Substitutions in a minibinder against a Paracoccaceae cation transporter

The target is a cation transporter from Paracoccaceae, possibly just one domain of it. Its binding site combines largely nonpolar helices with strands and loops carrying several basic residues. All structures and binding effects described here are computed; none are measured.

Target sequence: MTDEELLAGLAACRIAHHIPGRLRVKLGATSSQAMPGLAEAAALLDRLRAIQGVKAVTVNKLARSSTVEYDPAILAPEGWEDVMQGRQTGAAEELLARFGKTR

Starting binder: SNMGPGTMMYALAFAIVAAVYVALKLDELNGGMSREAMKENLANLLKEPDEDDYETMERAKKML

Here is the predicted structure of the unmutated complex.
Amino acid sequence: MTDEELLAGLAACRIAHHIPGRLRVKLGATSSQAMPGLAEAAALLDRLRAIQGVKAVTVNKLARSSTVEYDPAILAPEGWEDVMQGRQTGAAEELLARFGKTR
Amino acid sequence: SNMGPGTMMYALAFAIVAAVYVALKLDELNGGMSREAMKENLANLLKEPDEDDYETMERAKKML
Repeated sequence: MTDEELLAGLAACRIAHHIPGRLRVKLGATSSQAMPGLAEAAALLDRLRAIQGVKAVTVNKLARSSTVEYDPAILAPEGWEDVMQGRQTGAAEELLARFGKTR
Repeated sequence: SNMGPGTMMYALAFAIVAAVYVALKLDELNGGMSREAMKENLANLLKEPDEDDYETMERAKKML
């Protein structure tokens, strides 16, 4: 999975709603974008769910949306926005450190 | 894992989107979303709708 493939997939999605503790992201229509294999995608999802402070990751298939419920006292809300926008801030780095440690 | 910092940022952001991708692909492999699952997803949307969801809710109601 290359950075270009990840960025192309992210260009089709957006934050639909975000309050502290609840982030909703929608997947737009994608037709020609390269996507990772299903097993690789499922492994990344499992890793996301294992981050300390993430309470749940749920999907609404009709809305094509994912909702991440998390503890904002543990995970700074701005970190999620920074990660989604590719901004390398302190909040994003803290979230990424927890993501990388979830063996 | 030997991912660099930039790649890990993109991987985390993708993991959020991948949740939807995995769910939709699994439904395709299983022959589509069941009527019961459609009702459940619709009920969840009705509890906390976004303005963007109005057309989706209308379409789902017609399909049921």

The binder has 64 residues in three helices. The long first helix lies along the target, while the other two sit near the target's N60 to A63 loop. Each candidate is made from, and compared with, the incumbent, meaning the best design so far.

The first candidate is K25G, in the first helix, where the lysine only grazes target L38. The predicted consequence for complex formation is a loss. Glycine also grazes that leucine, but binder V22 loses target L38 and binder L24 loses target K61. Glycine may loosen the helix that positions these neighbors.

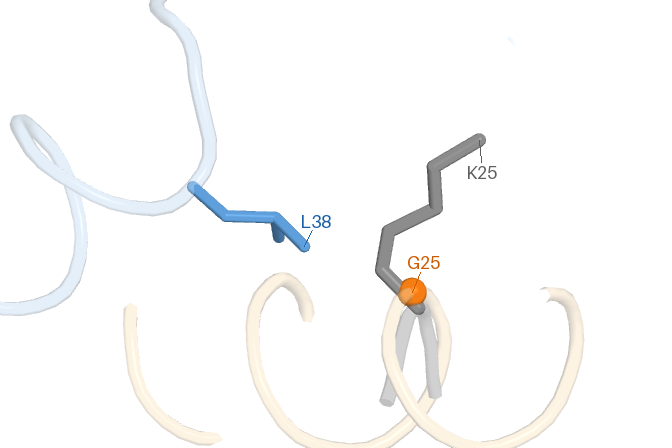
K25G beside target L38, with the old side chain in gray, the new in orange and target residues in blue. Throughout, dashed lines are the polar contacts of just the one model drawn; a bond that most other predictions lack is treated as absent in the text.

A15F enlarges a first-helix alanine that rests against target L44 and L48. It renders the binder far less sticky in the prediction. No reliable bound arrangement emerges, which suggests there is no room here for an aromatic ring.

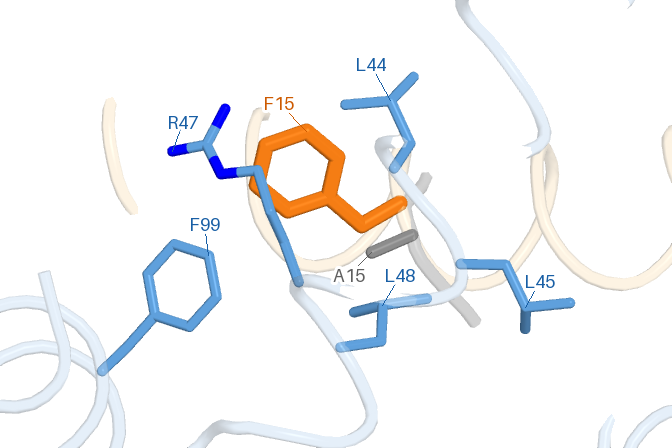
A15F with target L44, L45, R47, L48 and F99.

A13W changes a nearby alanine that touches target L10. This candidate is expected to bind less avidly than the incumbent. Tryptophan keeps that contact and adds target C13, R14, V25 and M84, while binder F14 loses target A41. Its bulk may disturb how the helix sits, so extra contacts need not mean a better fit.

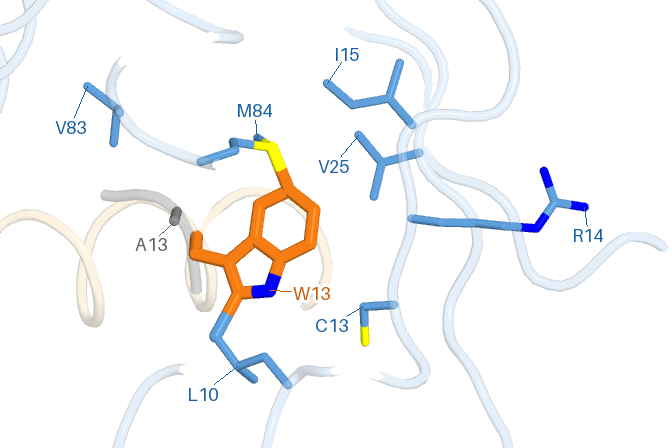
A13W with target L10, C13, R14, V25 and M84.

N41Q/L45N alters the second helix. Binder N41 touches target N60 and L62 and makes backbone-mediated hydrogen bonds with target N60 and K61; binder L45 rests on target A63. The variant's predicted affinity is much lower. Glutamine retains target L62 but none of those hydrogen bonds, and the new asparagine only brushes the same leucine. Either the lost bonds or the lost nonpolar packing could be responsible.

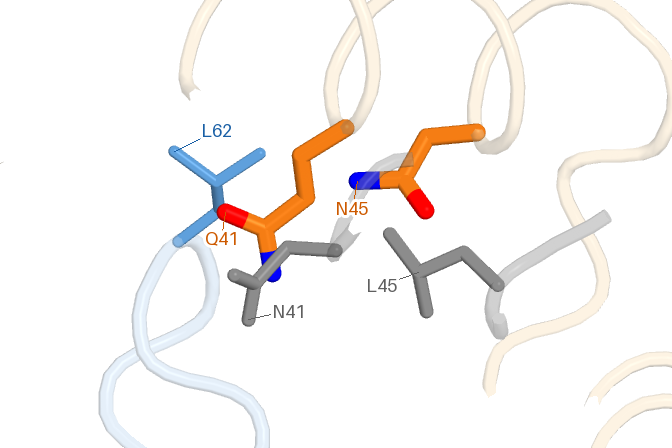
N41Q/L45N near target L62, with the old binder laid onto the new pose.

V20H replaces a first-helix valine nestled among target L27, R64, S65 and S66. My read of the prediction is a loss in affinity. Histidine keeps only target L27 and R64, and binder L24 and A60 lose their packing too. A compact, nonpolar side chain seems to suit this spot better.

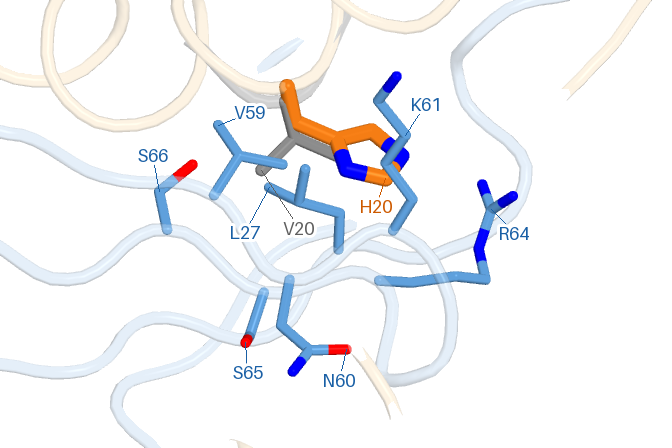
V20H with target L27, K61, R64, S65 and S66.

I16W/A19W changes two first-helix residues: the isoleucine touches target L23, V25, W80 and M84, with a backbone hydrogen bond to target S66, and the alanine touches target L45. For complex formation, the computed result is a large loss. The variant finds no convincing placement. Crowding is plausible, though neither tryptophan can be blamed individually.

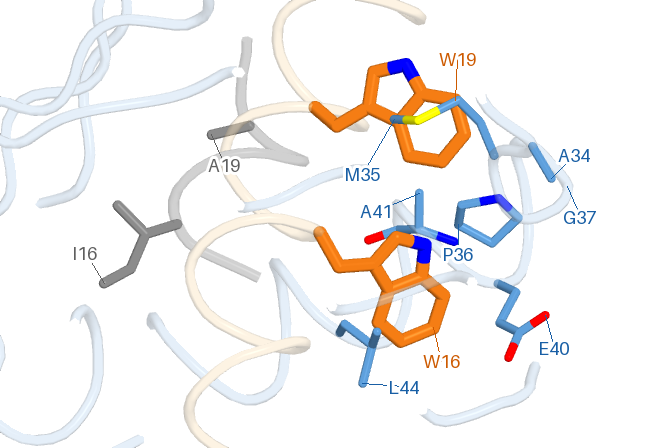
I16W/A19W laid onto the earlier design's pose, with target M35, P36, A41 and L44.

V20W returns to the valine between target L27 and the R64 to S66 stretch. It leaves the modelled binder far less sticky. There is no dependable complex to inspect, but the result fits the idea that space here is limited.

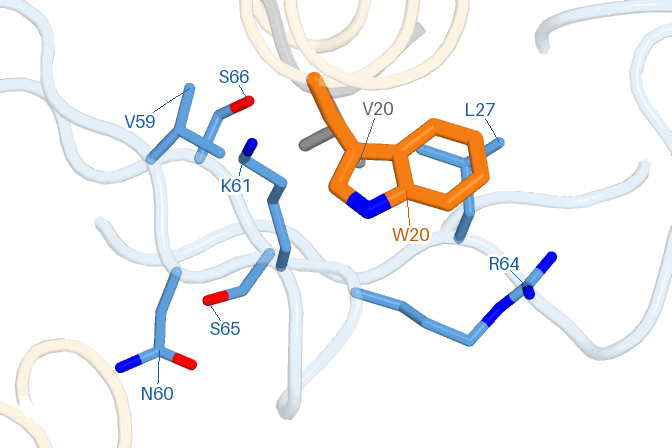
V20W with target L27, V59, R64, S65 and S66.

M8L, early in the first helix, replaces a methionine lying against target L96, F99 and G100. The candidate is expected to bind about as avidly as the incumbent, which stays. Leucine reaches the same partners, so either nonpolar side chain apparently serves.

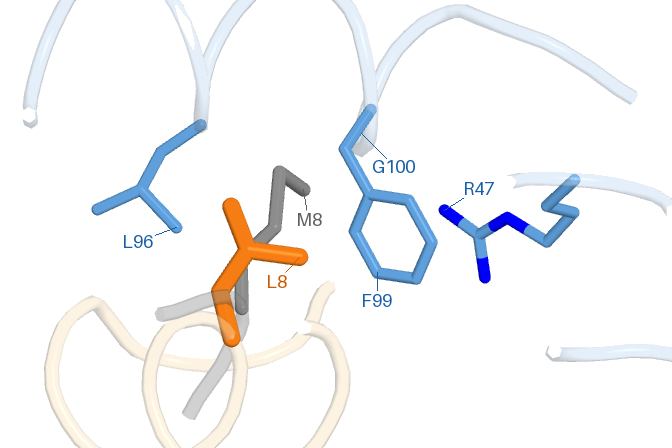
M8L with target R47, L96, F99 and G100.

L29M sits at the other end of that helix, where the leucine scarcely reaches target L38. Predicted affinity is essentially the same, and the substitution is not kept. Methionine makes equally marginal contact, which probably explains the indifference.

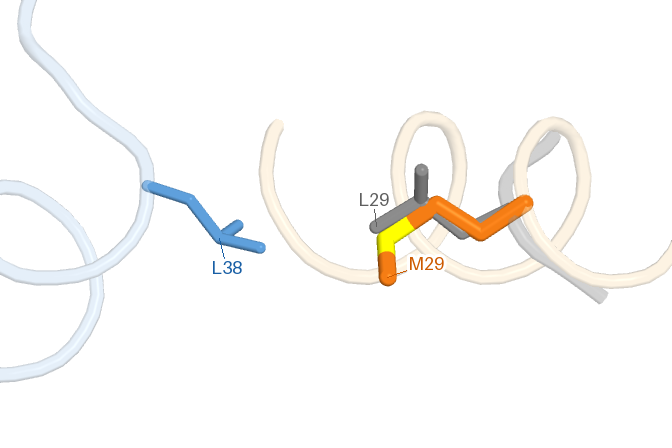
L29M beside target L38.

V20D puts a charge where valine meets target L27, R64, S65 and S66. I read the computed outcome as a loss in affinity. Aspartate touches target L27 and R64, forms a salt bridge with that arginine and makes a backbone hydrogen bond with target S66, while binder L24 loses target K61. The new polar interactions may not repay the cost of stripping water from a carboxylate.

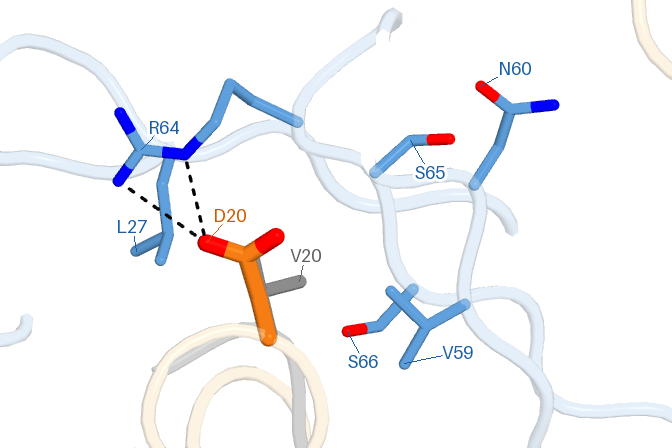
V20D with target L27, R64, S65 and S66.

I16P/M38I replaces the isoleucine against target L23, V25, W80 and M84, along with a second-helix methionine against target L62. The predicted consequence for complex formation is a gain, and both substitutions enter the incumbent. Proline touches target V25, L48 and V68 and preserves the backbone hydrogen bond with target S66, while binder I38 only skims target L62. Binder A11 picks up target L44 and F99, although binder F14 loses target A41. Proline usually disrupts helices, but here it may let the helix settle differently. This candidate alone cannot divide the credit.

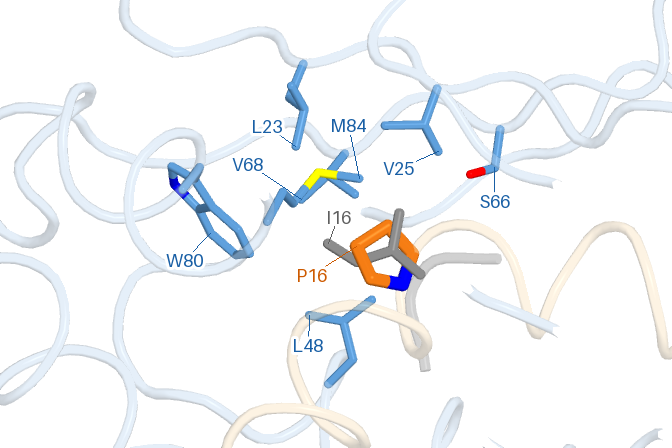
I16P with target L23, V25, L48, S66, V68, W80 and M84.

Y10L changes a first-helix tyrosine lying on target D3, L6, L7 and L10. It makes the binder stickier in the prediction and is carried forward. Leucine has the same partners, so the contacts do not explain the gain; perhaps it fits this leucine-rich surface more comfortably.

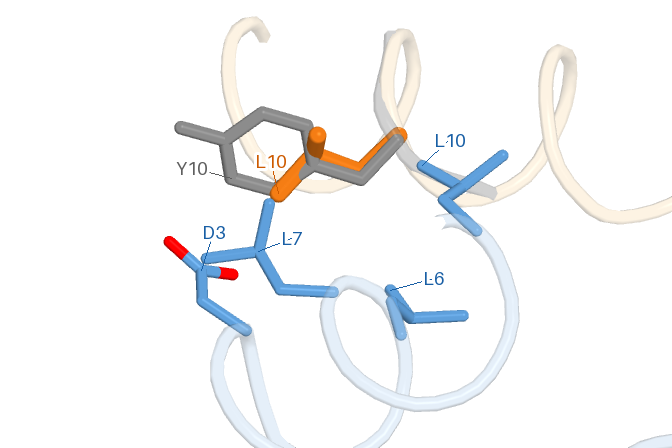
Y10L with target D3, L6, L7 and L10.

A13P replaces an alanine that now touches target L10, V83 and M84. This binder is expected to hold the target far less avidly than the incumbent. Proline keeps those partners and binder M3 gains target R47, but binder M8, M9 and A11 lose target F99, V83 and L44, respectively. A proline here may distort the early turns of the helix.

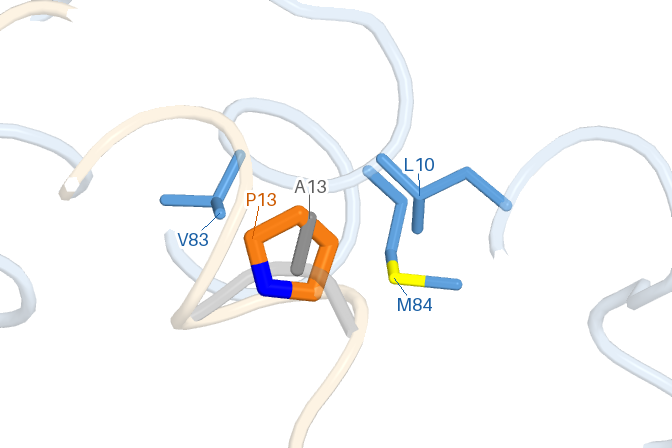
A13P with target L10, V83 and M84.

M57I changes a third-helix methionine with no persistent target contact. Computed affinity is higher, and the candidate becomes the incumbent. Isoleucine has no regular partner on the target either, so contacts offer no explanation. An effect on the binder's own fold is possible.

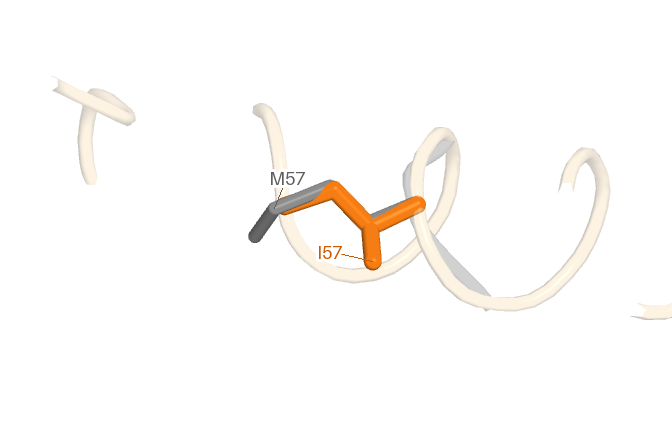
M57I, with no target residue near enough to draw.

P16I restores isoleucine where proline meets target V25, L48 and V68. My read of the prediction is weaker binding. Isoleucine recovers its original partners, and binder F14 and V20 gain target A41 and V59, respectively, but binder A11 loses target F99. This reversal isolates position 16 and supports a benefit from proline itself, perhaps through how it seats the helix.

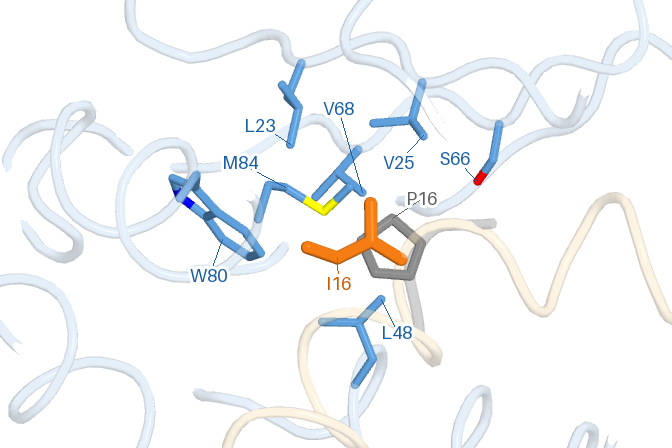
P16I with target L23, V25, L48, V68, W80 and M84.

P16I/N41D pairs that reversal with a change to the asparagine that hydrogen-bonds to target N60 and K61. The modelled effect on complex formation is a large loss. Isoleucine takes up its familiar contacts, and aspartate keeps hydrogen bonds to both loop residues while adding one to the backbone of target L62. Binder A11 loses target F99, and binder F14 trades target M35 for A41. Since the pair fares worse than P16I alone, aspartate appears costly in this background, possibly because a charge is poorly accommodated against the loop.

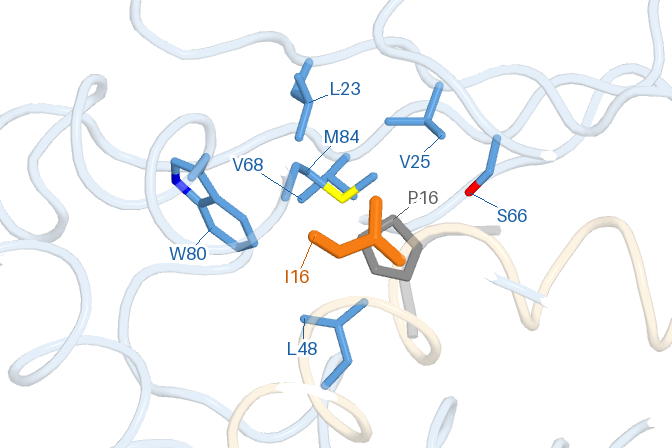
P16I from the P16I/N41D candidate, with target V25, L48, S66, V68 and W80.

P16I/R59E again removes the proline from target V25, L48 and V68, and reverses the charge of a third-helix arginine with no lasting target contact. The candidate is predicted to bind less avidly than the incumbent. Isoleucine returns to its old partners, glutamate finds no steady one, and binder F14 again swaps target M35 for A41. The loss resembles that of P16I alone, so R59E shows no clear effect.

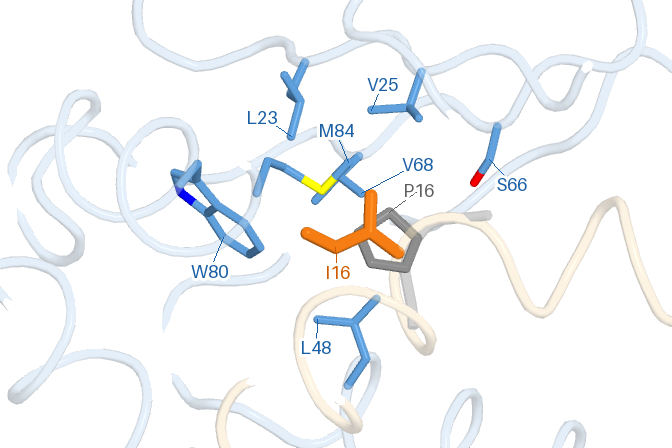
P16I from the P16I/R59E candidate, with target V25, L48, S66, V68 and M84.

D50G removes a loop aspartate that forms a salt bridge with target R24. Predicted affinity is about the same, so the incumbent stays. Glycine hardly reaches the arginine. The bridge may be dispensable because other acidic binder residues lie near this basic patch.

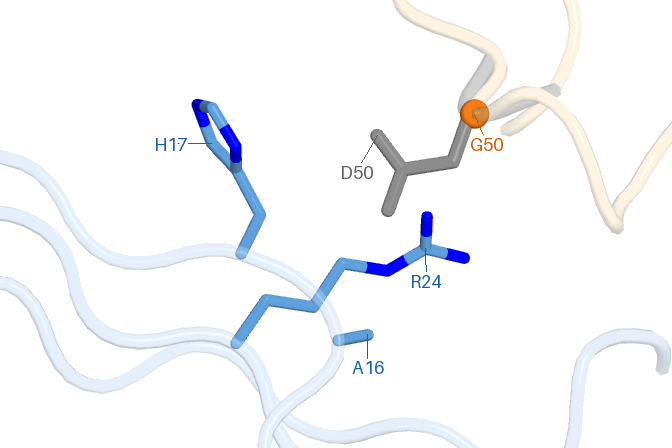
D50G with target A16, H17 and R24.

The best design overall carries Y10L/I16P/M38I/M57I. It is predicted to bind far better than the starting binder, with a confidently modelled interface.

Final binder: SNMGPGTMMLALAFAPVAAVYVALKLDELNGGMSREAIKENLANLLKEPDEDDYETIERAKKML

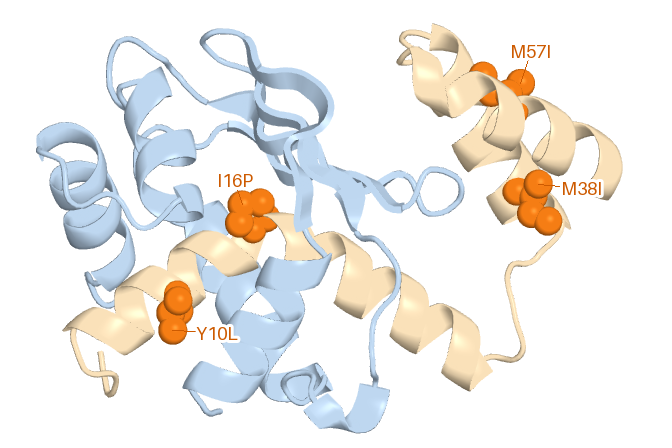
The whole final complex, with the target in pale blue, the binder in pale orange and the side chains of Y10L/I16P/M38I/M57I as orange spheres.

The predictions favor a binder whose first helix presents a closely fitted nonpolar surface. Binder M8 and L12 cover the region around target L96 and F99, with leucine also acceptable at position 8, while binder F14 and V17 reach target M35 and V25, respectively. Along this helix, leucine is preferred to tyrosine at 10, proline to isoleucine at 16, alanine to the alternatives tried at 13 and 15, and valine to larger or charged residues at 20.

Around that core, the favored design holds the target's N60 to A63 loop with a neutral, hydrogen-bonding asparagine at binder position 41 and nonpolar side chains at 38 and 45. Acidic binder residues D27, E48, D52 and D53 pair with the target's lysines and arginines, though the bridge from binder D50 appears optional. Away from the interface, isoleucine is favored at binder position 57.

The predictions argue against bulky rings at binder positions 13, 15 and 20, paired tryptophans at 16 and 19, proline at 13, glycine at 25, and the N41Q/L45N combination. They also caution against judging a substitution by its new contacts or salt bridges, since the fit of the whole helix appears to matter more.